The site on this actinomycete protein, an integration host factor-like helix-two turn-helix domain-containing protein, posed a problem of mixed chemistry. Two helices presented aliphatic side chains among charged ones, and the loop between them was largely polar. A binder had to cover the greasy surface while compensating the polar neighbours for any water it displaced.

Target sequence: MAVPVLTNEQRIAASAKAVEVRIKRAALRRQLKESQISFNDVLAVAESDDIVSGMRVVTILESLPGIGKVKAATLMETCEIAFSRRMKGLGTTQAQKLRIALNGRAS

Starting nanobody (VHH) sequence: EVQLVESGGGLVQPGRSLTLSCAASGFTVSDYNMGWYRQAPGKQRELVAAIIQIFINYADSVKGRFTISRDNAKNSIYLQMNSLRPEDTALYYCAARRPGGDEPDYWGQGTQVTVSS

Structures and effects on binding alike came from computation, not experiment. Residues are numbered sequentially along each chain, not by an antibody scheme.

At the start, the binder's CDR2 lay across target Leu28, Ile37, Ala44, Val45 and Val52. From CDR3, Arg97 formed a salt bridge with target Asp41, and Pro99 rested on target Gln36.

When F55W went into the binder in the first trial, predicted affinity for the target rose. In CDR2, Phe55 had sat against target Lys24, Leu28, Ile37, Val45 and Val52. Tryptophan kept all but Ile37, reached Asp49 and made a hydrogen bond to Gln31, although binder Ile52 lost touch with target Val45. An indole offers a broader face than a phenyl ring, plus an NH donor, which probably suited a hydrophobic patch with a polar rim. The replacement was carried forward.

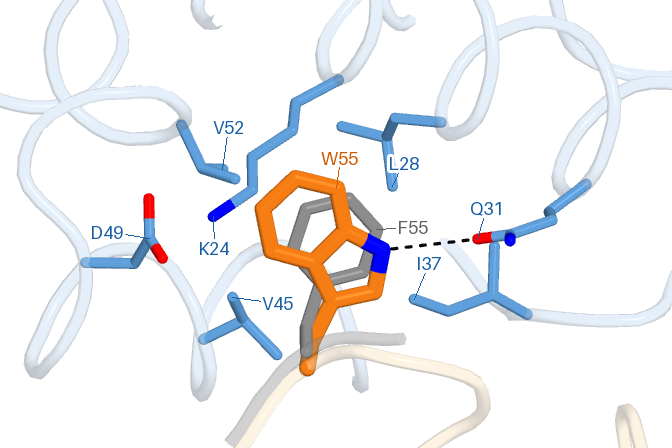
F55W, with the old side chain in gray, the new one in orange and target residues, including Leu28, Gln31 and Val45, in blue. In every panel, a dashed line is a polar contact in that particular model; the text follows the consensus of the predictions, so the two can differ.

In the D102S variant, the binder's modelled hold on the target was essentially unchanged. Asp102 in CDR3 had only grazed target Asn40, and serine found no lasting partner, so the position seemed peripheral. Aspartate stayed.

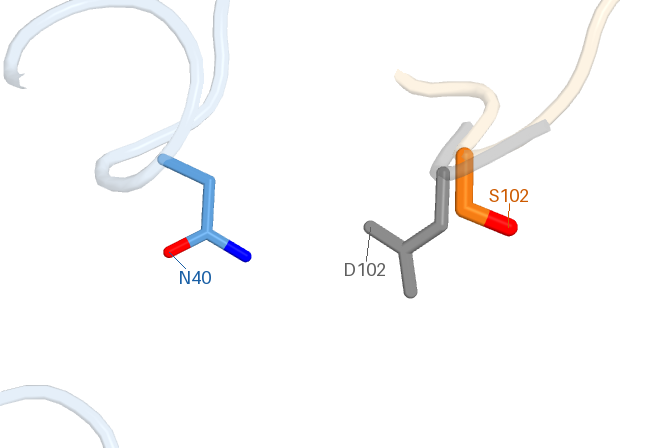
D102S beside target Asn40.

The third trial paired I52Y with W55L in CDR2, and computed binding fell far below that of the best design so far. Ile52 had leaned on target Ile37 and Asp41, while Trp55 covered the hydrophobic patch. The variant could not be placed reliably on the target. Tyrosine may have crowded its neighbours, or leucine may have left the patch underfilled, but the effects could not be separated. Neither was kept.

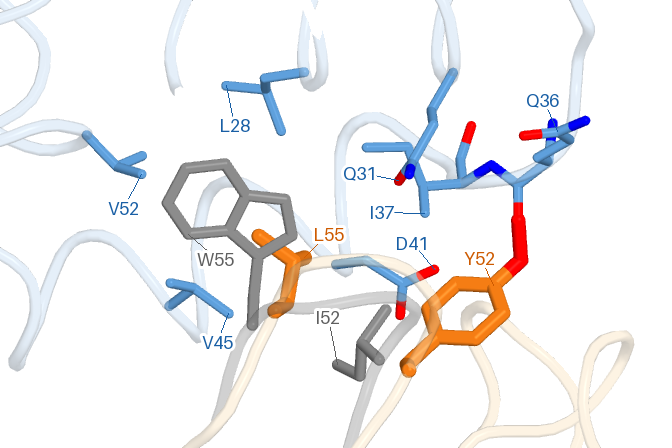
I52Y and W55L among target residues including Leu28, Ile37, Asp41 and Val45.

Putting I54W into CDR2 sent predicted affinity sharply down. Ile54 had made only glancing contact with target Ala27 and Gln31, yet with tryptophan there the binding geometry became uncertain. Light contact evidently need not mean spare room, though a clash was only a guess. Isoleucine remained.

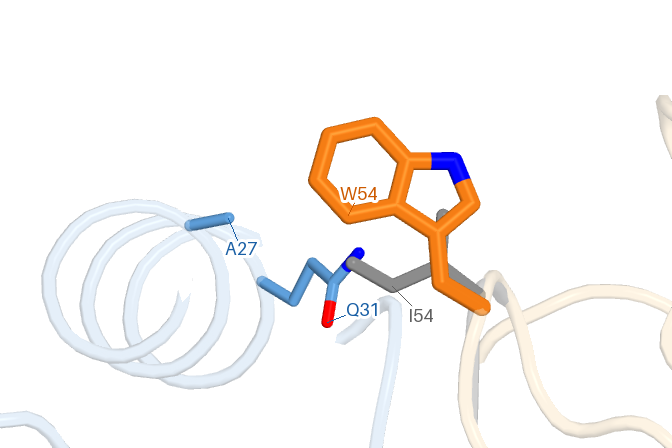
I54W near target Ala27 and Gln31.

With Q53H and Y58F together in CDR2, the binder's predicted hold was stronger. Histidine did what glutamine had done, lying against target Gln31 and Gln36 and hydrogen bonding to the Gln36 backbone. Binder residue 58 bonded to target Ser48 through its main chain, so that link survived removal of the hydroxyl. Binder Asn57 lost its own bond to Ser48. These contacts did not explain the gain, and neither replacement could take the credit alone. Both were carried forward.

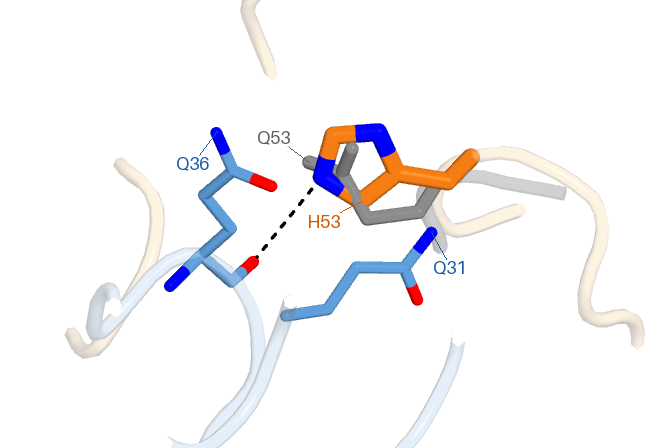
Q53H with target Gln31 and Gln36.

Set against that design, the sixth trial's W55F and N57Y came out negative for computed binding. Phenylalanine still met target Lys24, Leu28, Val45 and Val52, but gave up Ile37, Asp49 and the hydrogen bond to Gln31. Nearby in CDR2, Asn57 had touched target Ala44 and Val45, whereas tyrosine touched only Ala44. Binder His53 picked up a bond to target Gln31, which apparently did not make up the difference. The pair was dropped.

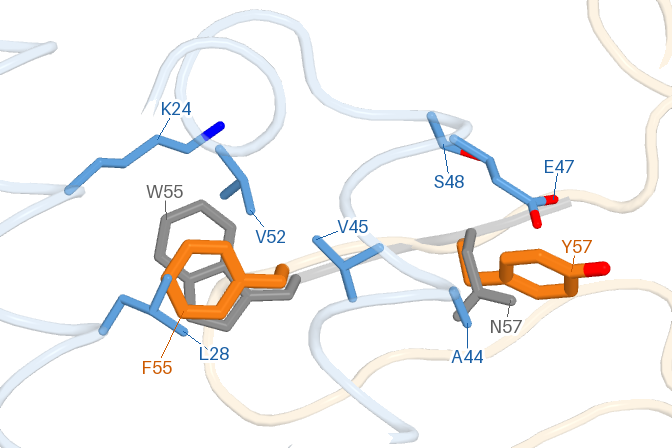
W55F and N57Y with target residues including Leu28, Ala44, Val45 and Ser48.

When W55F went in alone, predicted affinity fell steeply. The smaller ring again lost target Ile37, Asp49 and the Gln31 bond. Binder His53 also let go of target Gln36, while framework Lys63 gained a contact with target Glu47. This isolated the value of the indole, which was retained. It also suggested that Tyr57 had softened the previous loss, for reasons the contacts left unclear.

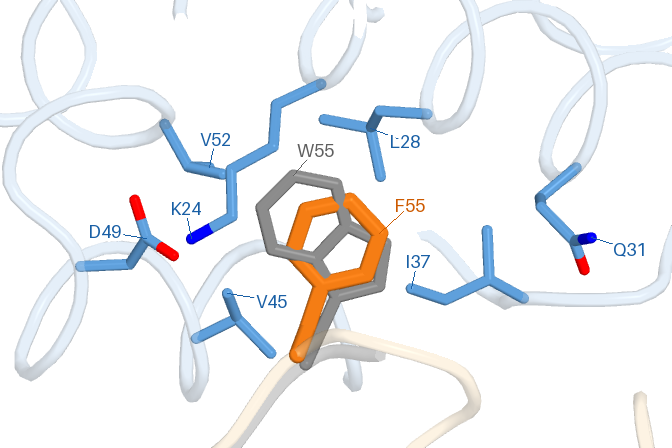
W55F with target residues including Gln31, Ile37 and Asp49.

In the variant combining W55F and P99Y, the modelled hold was much weaker. Pro99 in CDR3 had contacted target Gln36, and tyrosine extended that to Ser35, but Phe55 showed the same deficits as before. Since W55F alone had been so costly, the trial said little about Tyr99 except that it brought no rescue. Both were set aside.

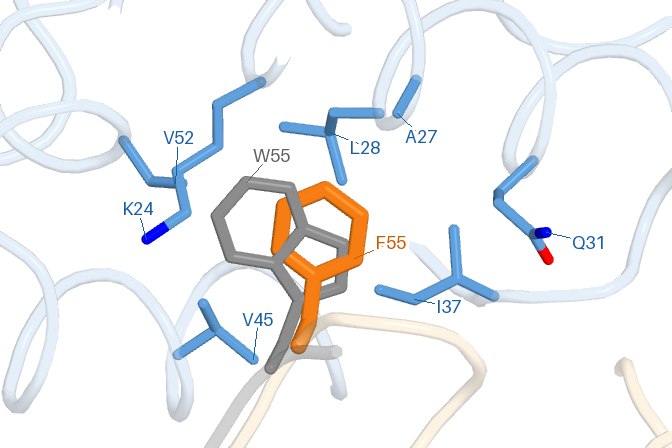
W55F with target residues including Lys24, Ala27, Leu28 and Gln31.

For F58Y with R97S, the computed comparison with the best design so far was strongly unfavorable. Phe58 had made the main-chain bond to target Ser48 and Arg97 the salt bridge to target Asp41, and the variant gave no trustworthy arrangement to compare. Serine has neither the charge nor the reach of arginine, and Tyr58 had been accommodated earlier, so R97S was the likelier culprit, though it was not tested alone. Neither was adopted.

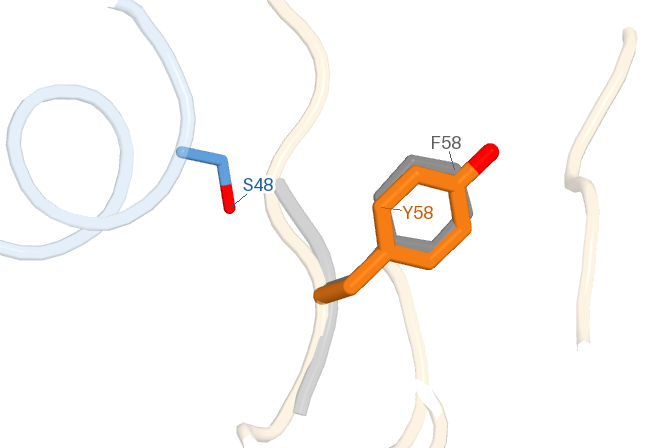
F58Y beside target Ser48.

Introducing W55Y and D102E in the tenth trial lowered predicted affinity greatly, and the binder's position could no longer be assigned with confidence. Binder residue 102 had seemed indifferent to serine, so suspicion fell mainly on residue 55. Tyrosine is aromatic and can donate a hydrogen bond, but its narrower ring and differently placed donor may not have served both the patch and target Gln31. The pair was discarded.

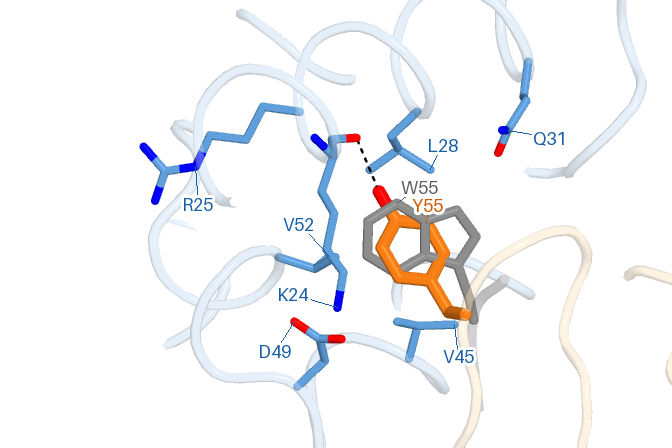
W55Y with target residues including Leu28, Gln31, Val45 and Asp49.

In the N57L variant, the binder's expected hold was far weaker. Leucine touched target Ala44 and Val45 just as asparagine had, and might have looked the better match for them. Elsewhere, binder His53 traded its bond to the target Gln36 backbone for one to Gln31. That hardly accounted for so large a loss. Perhaps the amide helped to shape CDR2 or suited a partly wet position. Asn57 stayed.

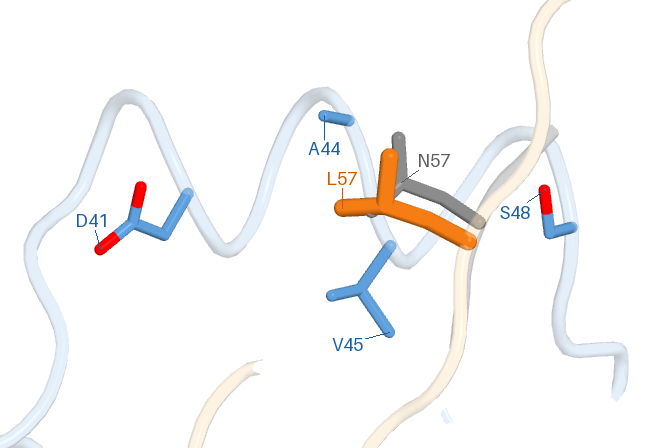
N57L near target Asp41, Ala44, Val45 and Ser48.

The twelfth trial combined H53Q and G100Q, and computed binding far exceeded that of the best design so far. Gly100 in CDR3 had merely brushed target Ser35 and Ser38. Glutamine settled against both and hydrogen bonded to the backbone of Ser35 and Ile37. Back in CDR2, Gln53 kept histidine's contacts with target Gln31 and Gln36 but lacked its backbone bond. An amide can both donate and accept, which suits the exposed peptide groups of a loop, so Gln100 was a plausible source of the gain, although the trial did not isolate it. Both were carried forward.

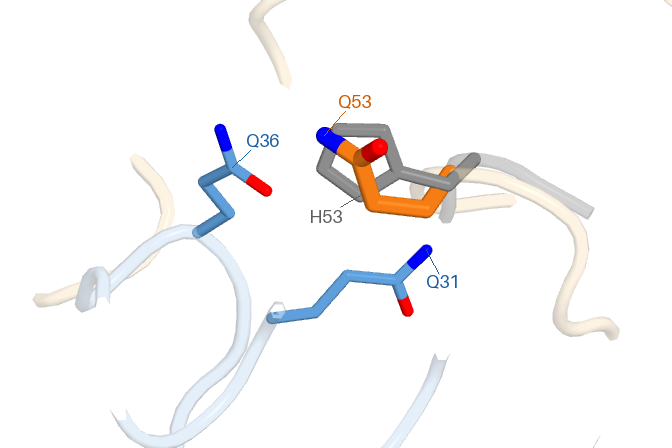
H53Q with target Gln31 and Gln36.

When R97H was put into this new design, predicted affinity dropped a long way. The salt bridge from CDR3 to target Asp41 gave way to a complex too uncertain to interpret. Histidine is shorter than arginine and mostly neutral at physiological pH, so it was probably a poor partner for the carboxylate. Arginine was retained.

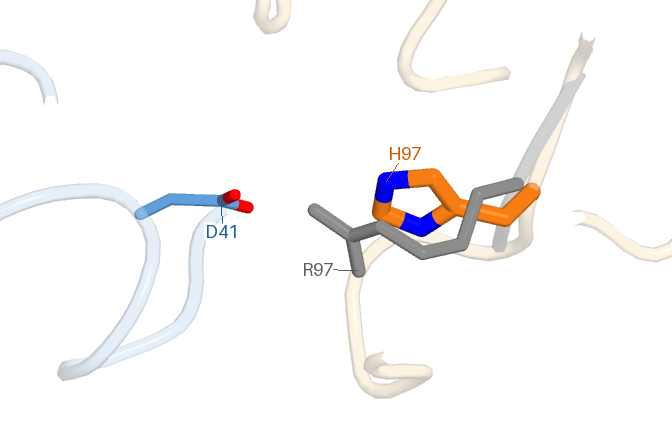
R97H beside target Asp41, with the variant laid onto the earlier design's pose.

With N57R, the modelled hold on the target was much weaker. Arginine kept target Ala44 but lost Val45, and the disturbance ran along CDR2: Ile54 left target Lys24, Trp55 left target Ile37, and Phe58 lost its main-chain bond to target Ser48. Despite the acidic residues on that helix, the long cation seemed to displace the loop without finding a salt bridge. It was not kept.

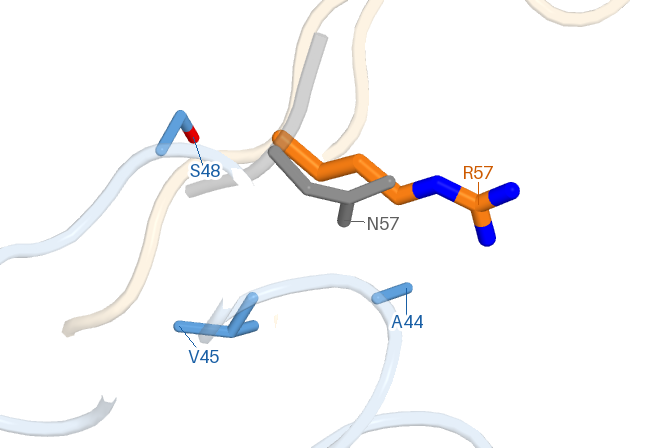
N57R near target Ala44, Val45 and Ser48.

Computed against the best design so far, W55M was heavily negative for binding. Methionine held target Leu28, Ile37 and Val45 and reached Asp41 and Val42, but abandoned Lys24, Asp49, Val52 and the Gln31 bond. Binder Gln53 and Ile54 gained contacts, while hydrogen bonds from binder Asn33, Phe58 and Lys63 to target Asp41, Ser48 and Glu47, respectively, disappeared. The flexible chain appeared to settle differently into the patch, at the expense of the surrounding polar links. Trp55 remained.

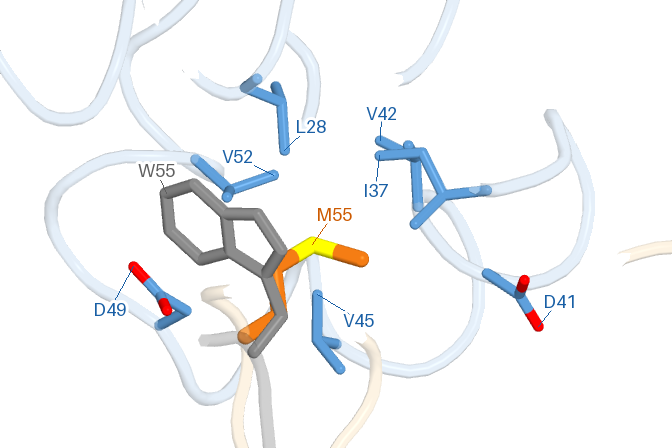
W55M among target residues including Leu28, Ile37, Asp41 and Val42.

Putting Q53L and F58Y into CDR2 reduced predicted affinity. Leucine still lay against target Gln31 and Gln36, and tyrosine preserved the main-chain bond to target Ser48, so the contacts offered no explanation. A hydrocarbon between two amides may have been a poorer match, or the restored hydroxyl may have carried a cost. Neither replacement was taken up.

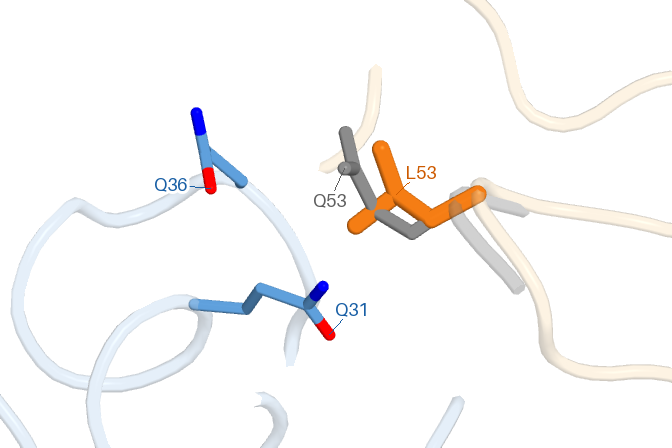
Q53L with target Gln31 and Gln36.

In the R97E variant, the predicted hold was far weaker, and no dependable binding mode emerged. The replacement put a carboxylate where arginine had paired with target Asp41, presumably turning attraction into repulsion. Together with the serine and histidine variants, it argued for a long, positive side chain here, and Arg97 stayed.

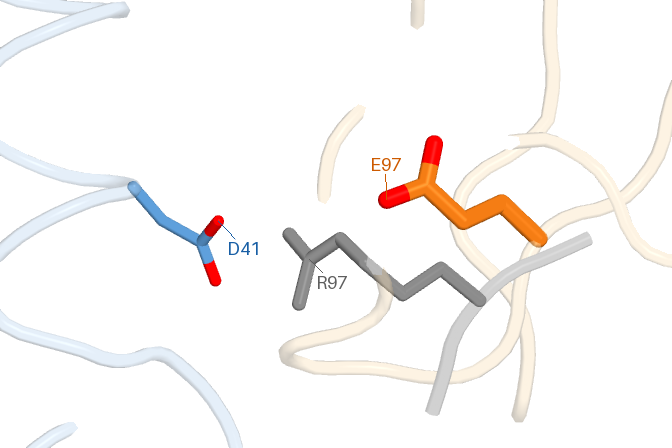
R97E beside target Asp41.

The pairing of F58Q and Q100H came out far behind the best design so far in computed binding. Gln58 maintained the main-chain bond to target Ser48. His100 still touched target Ser35 and Ser38, but made neither of glutamine's bonds to the loop backbone. Their loss was a reasonable explanation, though removing the aromatic ring at binder position 58 could also have mattered. Both were dropped.

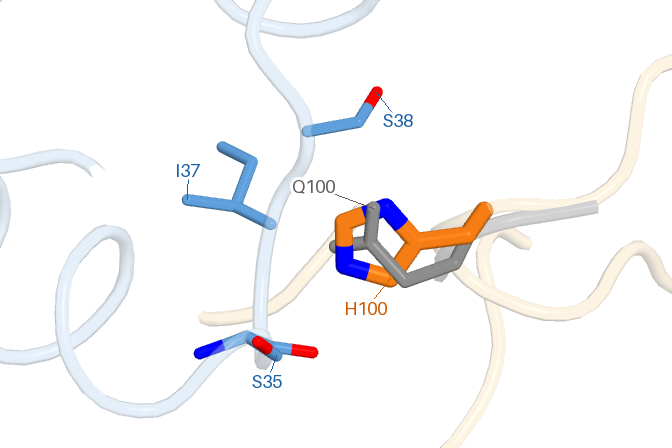
Q100H with target Ser35, Ile37 and Ser38.

When I56Y and Q100T went in together, predicted affinity fell sharply. In CDR2, Tyr56 only skimmed target Val45 and Ser48, as isoleucine had. Thr100 touched target Ser35 alone and was probably too short to bridge to the loop backbone. Binder Asn33, Ile54 and Trp55 also lost their respective links to target Asp41, Lys24 and Ile37. Either replacement could have caused that wider loosening, and neither was kept.

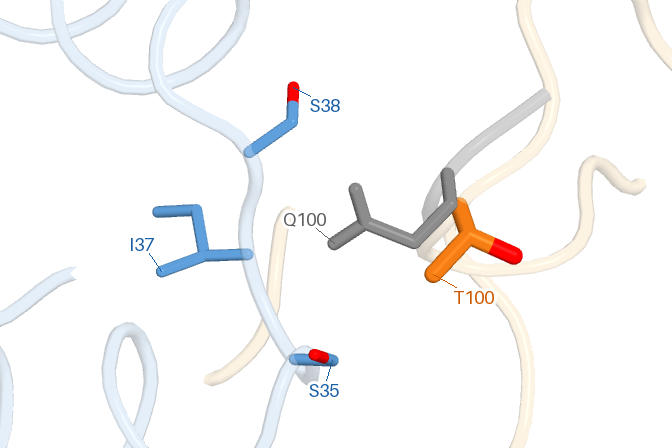
Q100T with target Ser35, Ile37 and Ser38.

The best design overall was therefore the one from the twelfth trial. It carried F55W, Y58F and G100Q, with position 53 back at its original glutamine. Its interface was modelled with confidence, and its predicted binding was far better than that of the start.

Final sequence: EVQLVESGGGLVQPGRSLTLSCAASGFTVSDYNMGWYRQAPGKQRELVAAIIQIWINFADSVKGRFTISRDNAKNSIYLQMNSLRPEDTALYYCAARRPQGDEPDYWGQGTQVTVSS

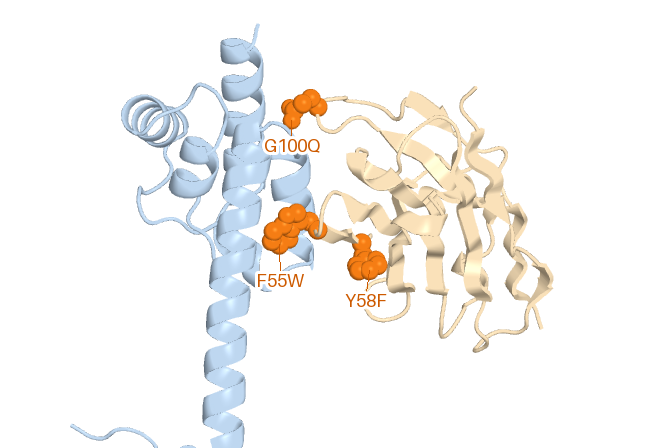
The whole final complex, with the target in pale blue, the binder in pale orange and the side chains changed by F55W, Y58F and G100Q as orange spheres.

Against this target, the predictions favored a binder built on three positions. Tryptophan at 55 covered the patch around target Leu28, Ile37, Val45 and Val52 while bonding to Gln31. Arginine at 97 supplied a long cation for target Asp41, and glutamine at 100 brought an amide within reach of the backbone of target Ser35 and Ile37. Around these, the models favored isoleucines at binder positions 52 and 54, a polar residue at 53, asparagine at 57, and phenylalanine at 58 with its main chain bonded to target Ser48. They disfavored smaller or more flexible side chains at 55, loss of the positive charge at 97, tryptophan at 54, and leucine or arginine at 57. On the less direct evidence of paired replacements, they also disfavored side chains at 100 that touched the target loop without hydrogen bonding to it.